# Designing a minibinder for the nucleic acid-binding protein asmtl from Ditrysia

Target sequence: MLQPVMHVLKAKKIVLASASPRRAELIENIGLKVSLCPSLFEENLVPNEFSKFSDFVEETALHKVLEVEKRLTGMGSAPDIVIGADTMVTLDGEMFGKPTSEAEAFVMLSRLSGRSHTVYTGVVVKTGEEIVKFTESTDVQFGELDEQQIRGYIDTGEPMDKAGGYGIQGVGGTFVERVEGDYFTVVGLPLYRLCSVLYKMHKHLI

Starting binder, 80 residues: MTIKILSIKSEKKFNSISFEITSKGKTYKLNVFEFKDKKDKDDKEDTYYFFLFLNGKLVKTAKAADFDEAFEEVLEEIEQ

Here is the predicted structure of the unmutated complex.
């Protein structure tokens, strides 16, 4: 809950280092104004080089934050706060990224059908020299999907820019039978934990 | 048992084939995918993904390195 520090935060230039308008909408819904600045960081980190999925998503988010902060500062537009995030869908110890083809989307969705999978979202918040990193995870249960449902969903195009080939806030939300954990982690930005971090960073100013 | 090829696709990133299999009054659809140059160090061979549908419902999945062996296993399961 940010109300005690809202006047401090509203005076700051907050940048979201993300291409996701849904993450921006979530921050704006809690009363903060943000500038959306997609990172130019090429997401080429190799998951096998990380012992934990949380380390992978946090490192990816950190690279996004540092790239955006450096670029904006060099342009004379230094932000006060930069927020980055990265979201990953996992099943059977395997990462499901964004599908590279409709065939891959079909394979991903068919594998998720009728099963529980885990979504990880890593977040980095940078304020000046202070950096806080964290990860949240949520278990998501898909219902049993038939072939026509999977193909019909792929025909919407929605899978192609989403980890795991689905979006819970869109048409893909109709595949979700149950969520066990933080819903906003599945959307892509854990609001409780993010607000806890922002409050801790700024409560000394009130 | 009747086996009918429904489609064959060869695309830049994948090959796929779909079968209709009719046995004992039941109609199955088997979708098979092979992704080109998909794996590097952890997977030294091409990987096939098999998805068996009965009346639209997914009833079996398999990931296999050998197409013929996995295909025969699917047919044996259908006969049981």
């Amino acid at each position: 809950m940010l109300q005690p520090v809202m006047h401090v935060l509203k005076a700051k230039k907050i940048v979201l280092a993300s291409a996701s308008p849904r993450r921006a909408e979530l921050i704006e819904n809690i009363g903060l104004k943000v500038s959306l600045c997609p990172s130019l960081f090429e997401e080429n980190l190799v998951p096998n080089e990380f012992s934990k999925f949380s380390d992978f998503v946090e490192e990816t988010a950190l690279h996004k934050v540092l790239e955006v902060e450096k670029r904006l500062t060099g342009m004379g537009s230094a932000p006060d706060i930069v927020i980055g995030a990265d979201t990953m869908v996992t099943l059977d110890g395997e990462m499901f990224g964004k599908p590279t083809s409709e065939a891959e989307a079909f394979v991903m969705l068919s594998r998720l059908s009728g099963r529980s999978h885990t979504v990880y979202t890593g977040v980095v918040v940078k304020t000046g020299e202070e950096i806080v990193k964290f990860t949240e995870s949520t278990d998501v249960q898909f219902g049993e999907l038939d072939e026509q449902q999977i193909r019909g969903y792929i025909d919407t195009g929605e899978p192609m820019d989403k980890a795991g080939g689905y979006g819970i806030q869109g048409v893909g939300g109709t595949f979700v039978e149950r969520v066990e954990g933080d819903y906003f982690t599945v959307v892509g930005l854990p609001l409780y934990r993010l607000c806890s971090v922002l409050y801790k960073m700024h409560k000394h100013l009130i | 048992m009747t086996i009918k090829i429904l489609s064959i696709k060869s695309e830049k990133k994948f090959n796929s084939i779909s079968f209709e299999i009719t046995s004992k009054g039941k109609t199955y659809k088997l979708n098979v995918f092979e992704f080109k140059d998909k794996k590097d160090k952890d997977d030294k061979e091409d990987t096939y993904y098999f998805f068996l549908f009965l009346n639209g419902k997914l009833v079996k999945t398999a990931k296999a390195a050998d197409f013929d062996e996995a295909f025969e296993e699917v047919l044996e399961e259908i006969e049981q």

None of these binders has been made or tested, so every structure and outcome here is computed.

## The binder's sheet and its neighboring loops

Q: Following F33S+F35R+Y49F+F53L, how does the binder compare with the starting design, our first incumbent?

A: It is predicted to bind far worse, with no reliable placement on the target. In the incumbent, Phe33 and Phe35 on strand 3 and Tyr49 and Phe53 on strand 4 cover a target helix that includes Ala103, Phe106, Val107 and Arg111. Removing several rings probably strips too much nonpolar contact, though no single edit can be blamed.

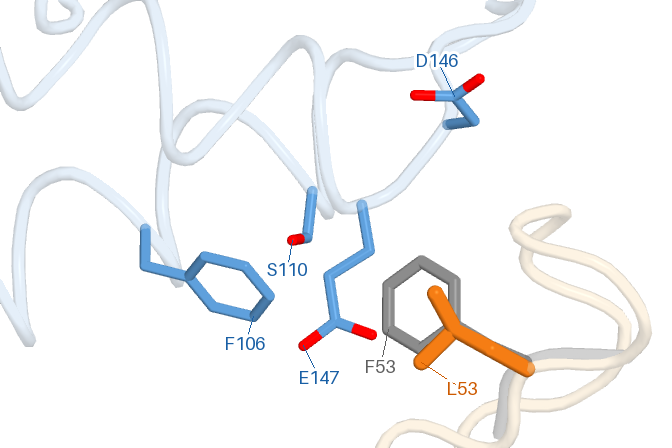
F53L overlaid on the earlier pose near target Phe106, Ser110 and Glu147, with the old side chain gray, the new one orange and target residues blue. Only one of the repeated predictions is pictured each time, with dashes for its possible hydrogen bonds; a bond that most other predictions lack is treated as absent in the text.

Q: Judge the F14Y+K41P variant: does predicted binding drop?

A: No, it climbs, and this becomes the incumbent. On binder strand 2, Tyr14 rests against target Ala103 just as Phe14 did, while loop position 41 makes no lasting target contact as either residue. Proline might stiffen the loop, but the contacts do not explain the gain.

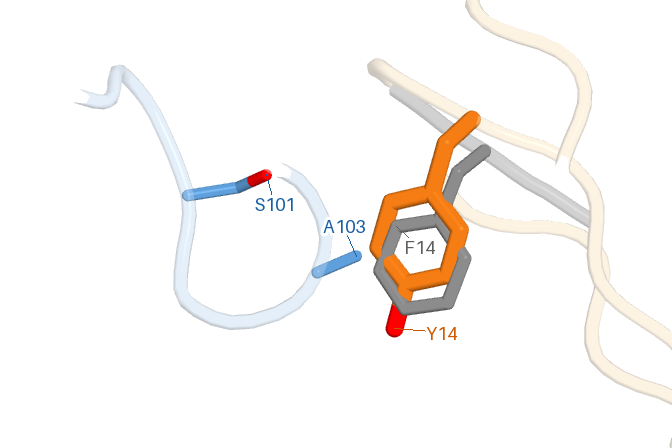
F14Y beside target Ser101 and Ala103.

Q: What would you expect from F33E+Y49F+F51Q+G56Y?

A: Expect much weaker binding; the modelled complex is uncertain. The incumbent's Phe33 and Phe51 both touch target Val107, a nonpolar side chain that offers glutamate and glutamine no hydrogen bonds. The edits also remove Tyr49's hydroxyl and replace Gly56, whose backbone bonds to target Glu147, so several causes are possible.

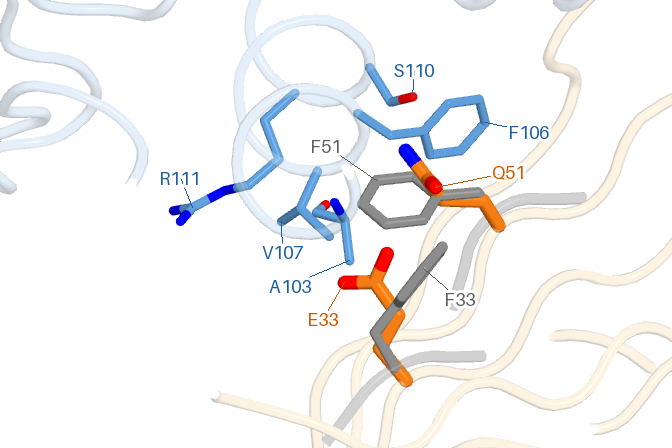
F51Q and F33E overlaid on the earlier pose near target Phe106, Val107 and Arg111.

Q: Could you check whether S7E+L58V gives the target a stronger partner?

A: No, a weaker one is predicted. Position 7, on binder strand 1, has no persistent target contact before or after. On strand 5, Leu58 grazes target Ser110, whereas Val58 grazes target Leu145. Such faint contacts leave the loss unexplained, and either edit could be responsible.

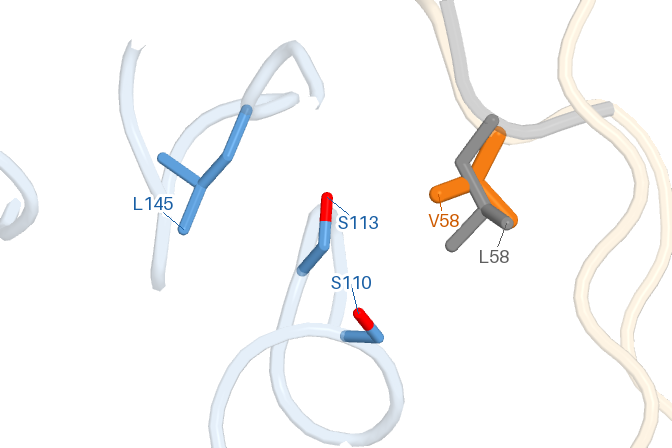
L58V near target Ser110, Ser113 and Leu145.

## Facing the target helix around Val107

Q: Following F51W, how does the binder compare with the incumbent?

A: It is predicted to bind far worse, and no dependable pose emerges. The binder's Phe51 lies on strand 4 against target Val107, Ser110 and Arg111. Tryptophan is also aromatic but bulkier, which suggests that space between sheet and helix is limited here.

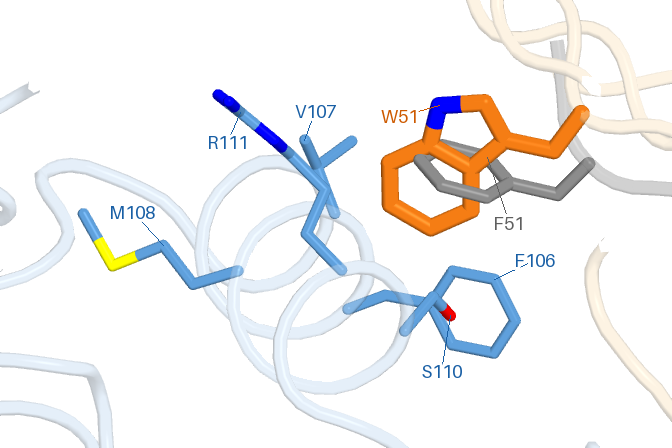
F51W among target Phe106, Val107, Ser110 and Arg111.

Q: Judge F35K: does predicted binding drop?

A: Yes, it drops. The binder's Phe35 covers target Ala103, Glu104 and Val107, but Lys35 keeps no stable contact, even with acidic Glu104 nearby. Binder Glu11 gains contacts with target Ser101 and Ala103, while binder Lys13 loses its hydrogen bond to the backbone of target Thr100. A broad nonpolar face seems more useful at 35 than a complementary charge.

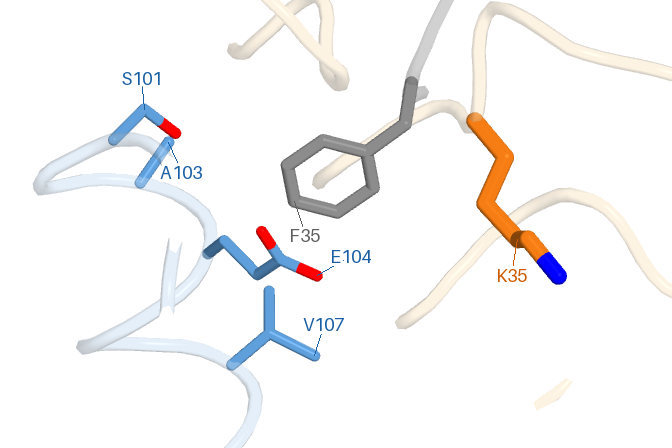
F35K near target Ala103, Glu104 and Val107.

Q: What would you expect from Y14M+Y49R?

A: Expect weaker binding. The binder's Met14 keeps contact with target Ala103 and adds Glu104. Tyr49 lay against target Val107 and Arg111; Arg49 loses the valine and brings its positive charge close to Arg111. Binder Asn31 reaches target Phe106, but Phe35 leaves target Ala103 and Lys13 loses its bond to target Thr100. Charge repulsion is a plausible cause, although it is not isolated.

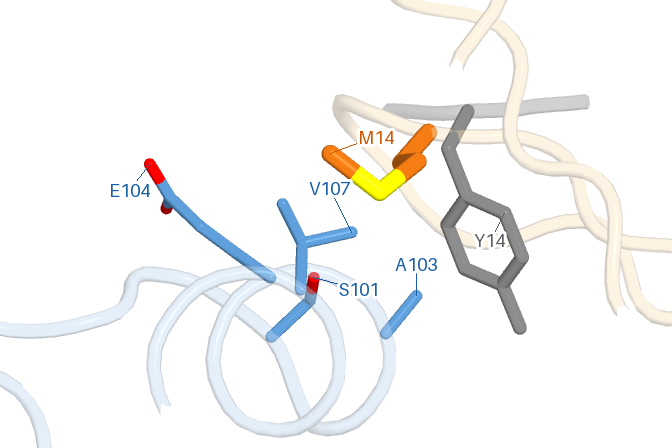
Y14M near target Ala103, Glu104 and Val107.

Q: Does K13R+F33M give the target a stronger partner?

A: No, a far weaker one is predicted, without a trustworthy pose. The incumbent's Lys13, in a loop, touches target Thr100 and bonds to its backbone, while Phe33 spans target Ala103, Phe106 and Val107. The edits preserve positive charge and nonpolar character respectively, so shape may matter. Flexible methionine could be a poor substitute for a flat ring, but Arg13 may contribute too.

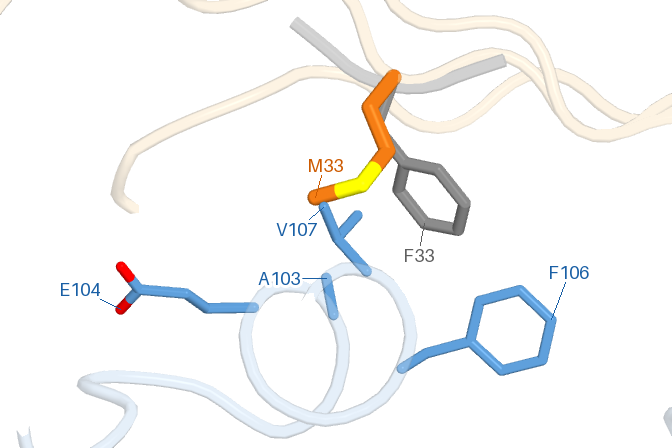
F33M overlaid on the earlier pose near target Ala103, Phe106 and Val107.

Q: Following F33Y alone, how does the binder compare?

A: It is predicted to bind far worse, and its position on the target becomes uncertain. The only addition is a hydroxyl on the binder ring that meets target Ala103, Phe106 and Val107. That nonpolar patch probably lacks either room or a hydrogen-bond partner for it.

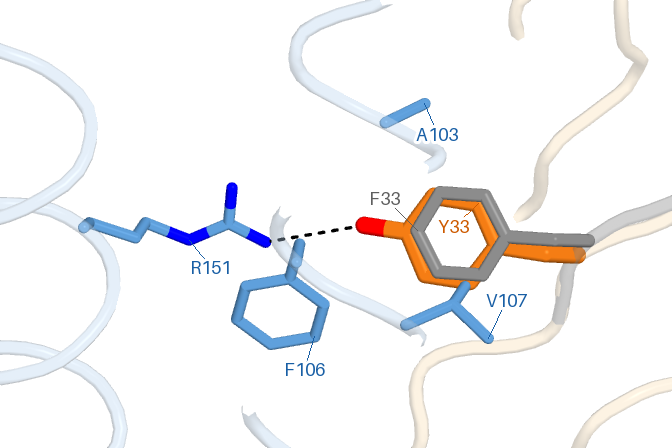
F33Y beside target Ala103, Phe106, Val107 and Arg151.

## Around target Phe106 and Ser110

Q: Judge N31A+Y49F+F53E+G56N: does predicted binding drop?

A: Yes, steeply, leaving no credible pose. In the incumbent, Asn31 and the Gly56 backbone hydrogen-bond to target Glu147, and Phe53 lies against both that residue and target Phe106. Glu53 would swap a ring for a negative charge beside another, a likely penalty. The other edits, including the lost hydroxyl at 49, prevent a firm attribution.

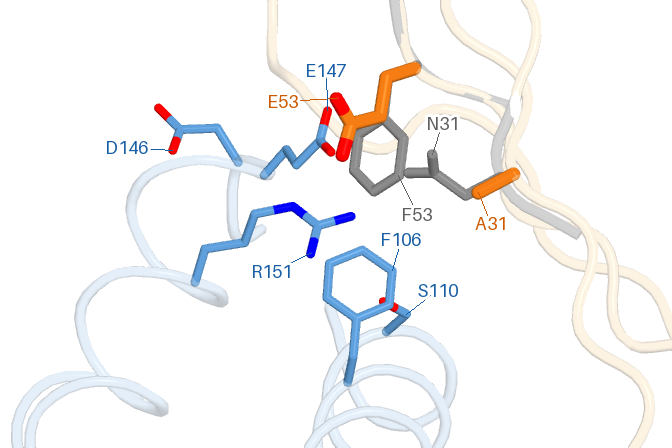
F53E and N31A overlaid on the earlier pose near target Phe106, Glu147 and Arg151.

Q: What would you expect from Y14R+F33N?

A: Expect much weaker binding, with no well-defined complex. Both binder rings touched target Ala103, and Phe33 also covered Phe106 and Val107. Charged arginine and small, polar asparagine seem ill suited to that surface. The result fits the other replacements of Phe33 but says little about Arg14 alone.

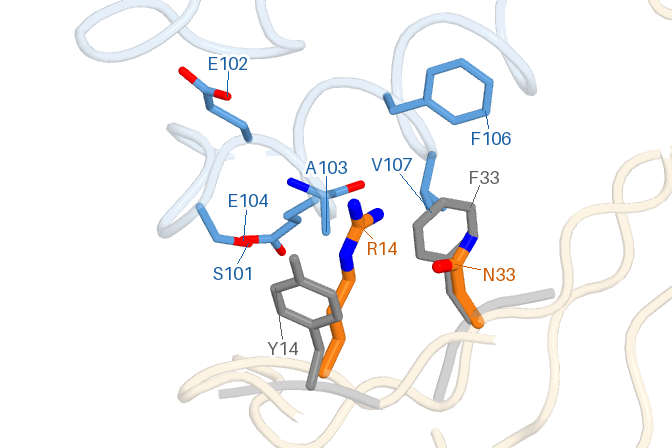
Y14R and F33N overlaid on the earlier pose near target Ala103, Phe106 and Val107.

Q: Could you check whether F51I gives the target a stronger partner?

A: Yes, a far stronger one is predicted, and it becomes the incumbent. Where the binder's Phe51 met target Val107, Ser110 and Arg111, Ile51 meets Phe106 and Ser110. Binder Thr61, on strand 5, now reaches target Ser110 and Arg111, although Asn31 loses its hydrogen bond to target Glu147. Isoleucine is compact, nonpolar and well suited to strands, and may let the sheet settle closer. That would fit the losses with bulky tryptophan and, less directly, polar glutamine.

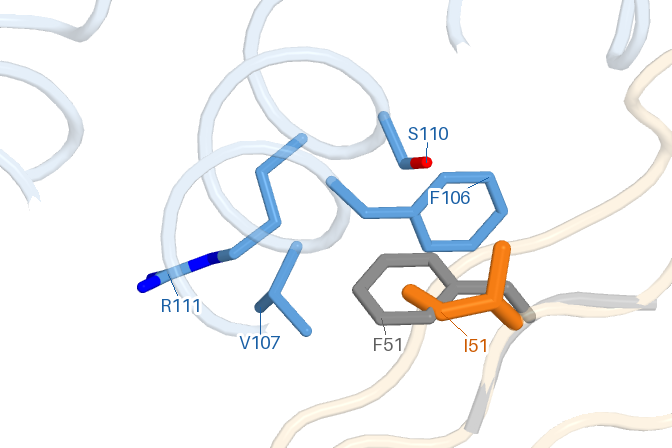
F51I among target Phe106, Val107, Ser110 and Arg111.

## Binder strand 5 and the target loop around Leu145

Q: Following K4E+N31I+T47I+L58V, how does the binder compare?

A: It is predicted to bind better and takes over as incumbent. The binder's Asn31 only brushed target Phe106, Glu147 and Arg151, whereas Ile31 sits against Phe106, a natural nonpolar partner. Val58 keeps Leu58's contact with target Ser110, adds Ser113 and forms a backbone-to-backbone hydrogen bond with Leu145. Positions 4 and 47 make no sustained target contact.

Elsewhere, binder Lys38 gains a salt bridge to target Glu104 and Ile51 reaches target Val107, while Lys13 loses packing with target Thr100 and Asp40 loses a bond to target Asn48. No edit earns sole credit. L58V also appeared in a losing step, so its value may depend on the accompanying residues.

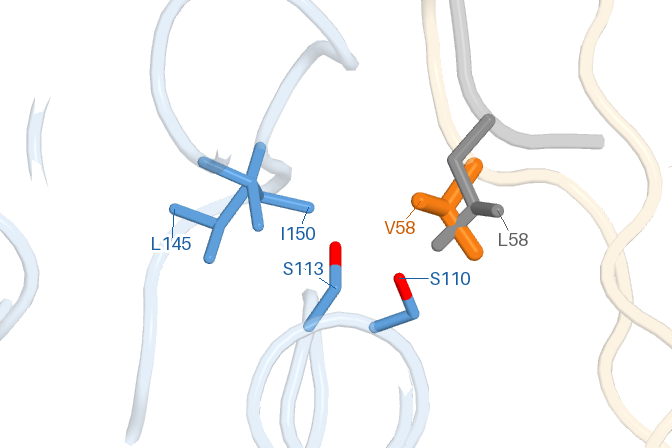
L58V near target Ser110, Ser113, Leu145 and Ile150.

Q: Judge V58S: does predicted binding drop?

A: Yes, it drops. The binder's Ser58 keeps the backbone bond to target Leu145 and adds a hydrogen bond to the backbone of Ser110, but loses valine's packing against Ser110 and Ser113. Binder Lys57 gains a bond to the backbone of target Glu144, while Thr61 leaves target Ser110. The new hydrogen bonds apparently cannot repay the lost packing.

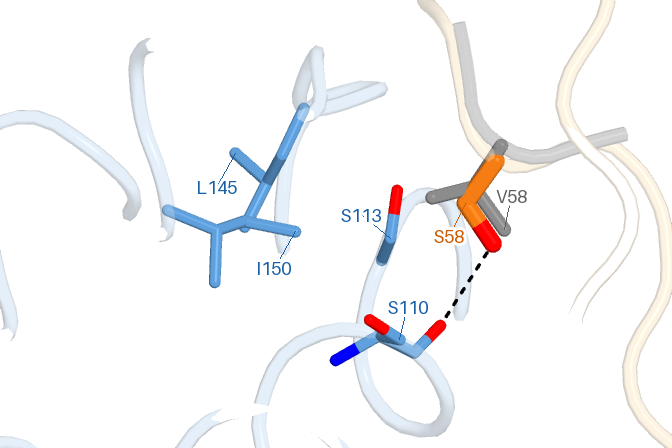
V58S near target Ser110, Ser113 and Leu145.

Q: What would you expect from F35Y+F53Y+K57R+V58F?

A: Expect much weaker binding, with no convincing placement. Every edit enlarges a binder residue that touches the target. Hydroxyls are added at 35, by target Val107, and at 53, by target Phe106; arginine replaces the lysine against target Asp146; and a ring replaces valine beside target Ser110. Crowding is plausible, though its source is unresolved.

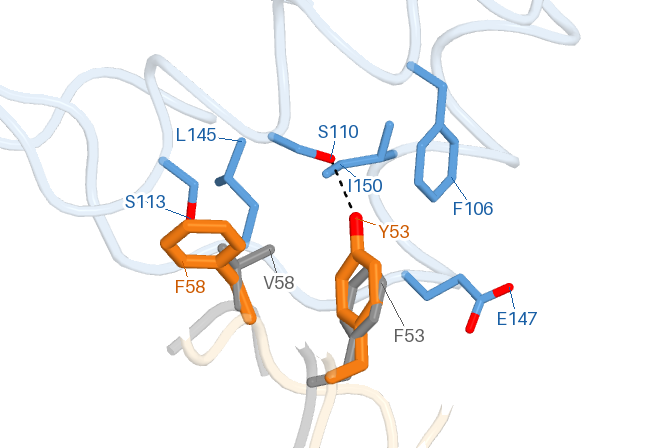
V58F and F53Y near target Phe106, Ser110, Leu145 and Glu147.

Q: Does Y14F+F53H+G56Y+K57I give the target a stronger partner?

A: No, a far weaker one is predicted, and the pose is unreliable. In the binder, His53 is more polar than the ring that met target Phe106, Ile57 removes a positive charge beside target Asp146, and Phe14 drops a hydroxyl near target Ala103. Tyr56 may distort the loop bonded to target Glu147, since glycine allows unusual backbone angles. These effects cannot be separated.

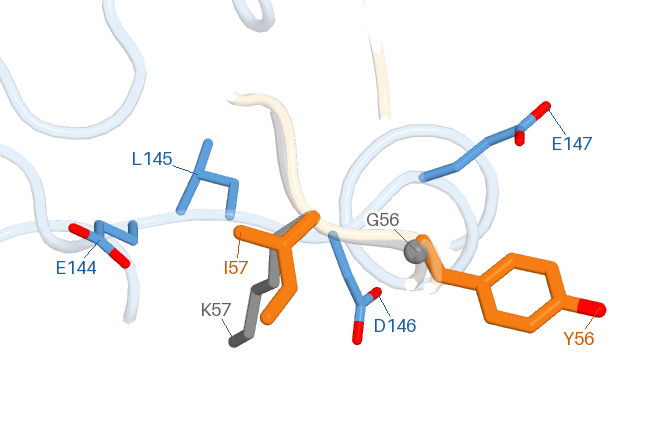
G56Y and K57I overlaid on the earlier pose near target Glu144, Asp146 and Glu147.

Q: Following Y14F+I31M+D37S+V58A, how does the binder compare?

A: It is predicted to bind worse. The binder's Met31 still touches target Phe106, and Phe14 extends from target Ala103 to Glu102, Phe106 and Arg151. Salt bridges form from binder Glu11 to target Arg151 and from binder Lys13 to target Glu102 and Asp155. However, Ser37 and Lys13 no longer bond to target Thr100, Thr61 leaves target Ser110, and Ala58 merely skims target Ser110 and Leu145, without valine's backbone bond. The binder appears to shift, gaining contacts at one edge while loosening strand 5.

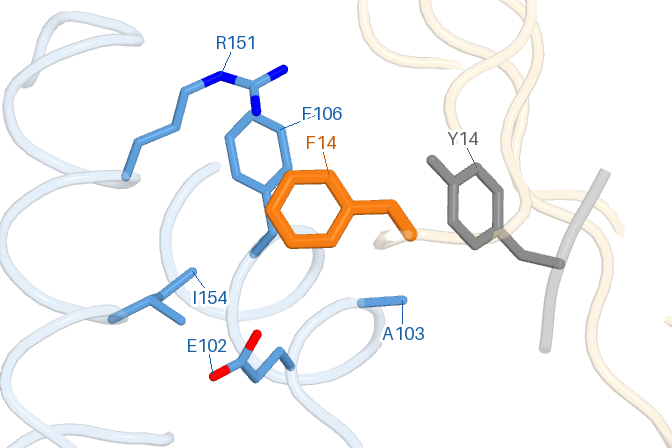
Y14F, with the old binder overlaid on the new pose, near target Glu102, Ala103, Phe106 and Arg151.

## What this target wants from a binder

The best design carries K4E+F14Y+N31I+K41P+T47I+F51I+L58V. It is predicted to bind far better than the start, with a confidently modelled interface.

Final sequence: MTIEILSIKSEKKYNSISFEITSKGKTYKLIVFEFKDKKDPDDKEDIYYFILFLNGKVVKTAKAADFDEAFEEVLEEIEQ

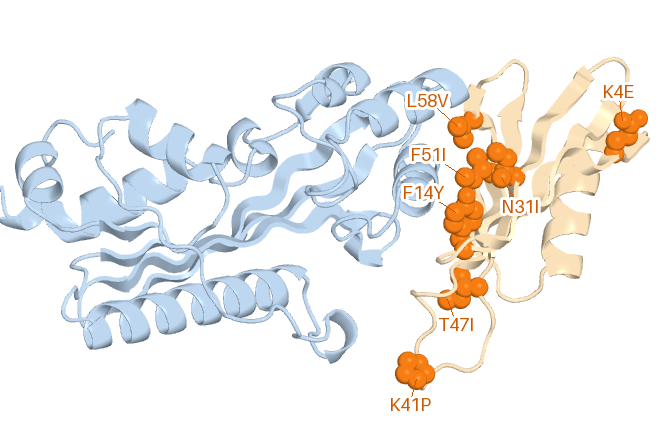
The final complex, with the target pale blue, the binder pale orange and side chains that differ from the start as orange spheres.

The predictions favor a closely fitted nonpolar sheet over target Ala103, Phe106, Val107 and Ser110. The clearest choices in the binder, each supported by a single edit, are phenylalanine at 33 and 35, compact isoleucine at 51 and, in this setting, valine over serine at 58. Tyr14, Ile31, Tyr49 and Phe53 complete the surface, with evidence only from combined edits.

Around that core, the favored design has backbone hydrogen bonds from Gly56 and Val58 to target Glu147 and Leu145, and Thr61 lies against target Ser110 and Arg111. Binder Lys13 and Asp37 bond to target Thr100, while Lys29, Lys38 and Lys63 pair with target Glu147, Glu104 and Glu94 respectively.

The predictions disfavor extra bulk at binder position 51, even an added hydroxyl at 33, and trading packing for charge or hydrogen bonds at 35 or 58. More tentatively, they argue against replacing Gly56 or placing like charges beside target Arg111 and Glu147.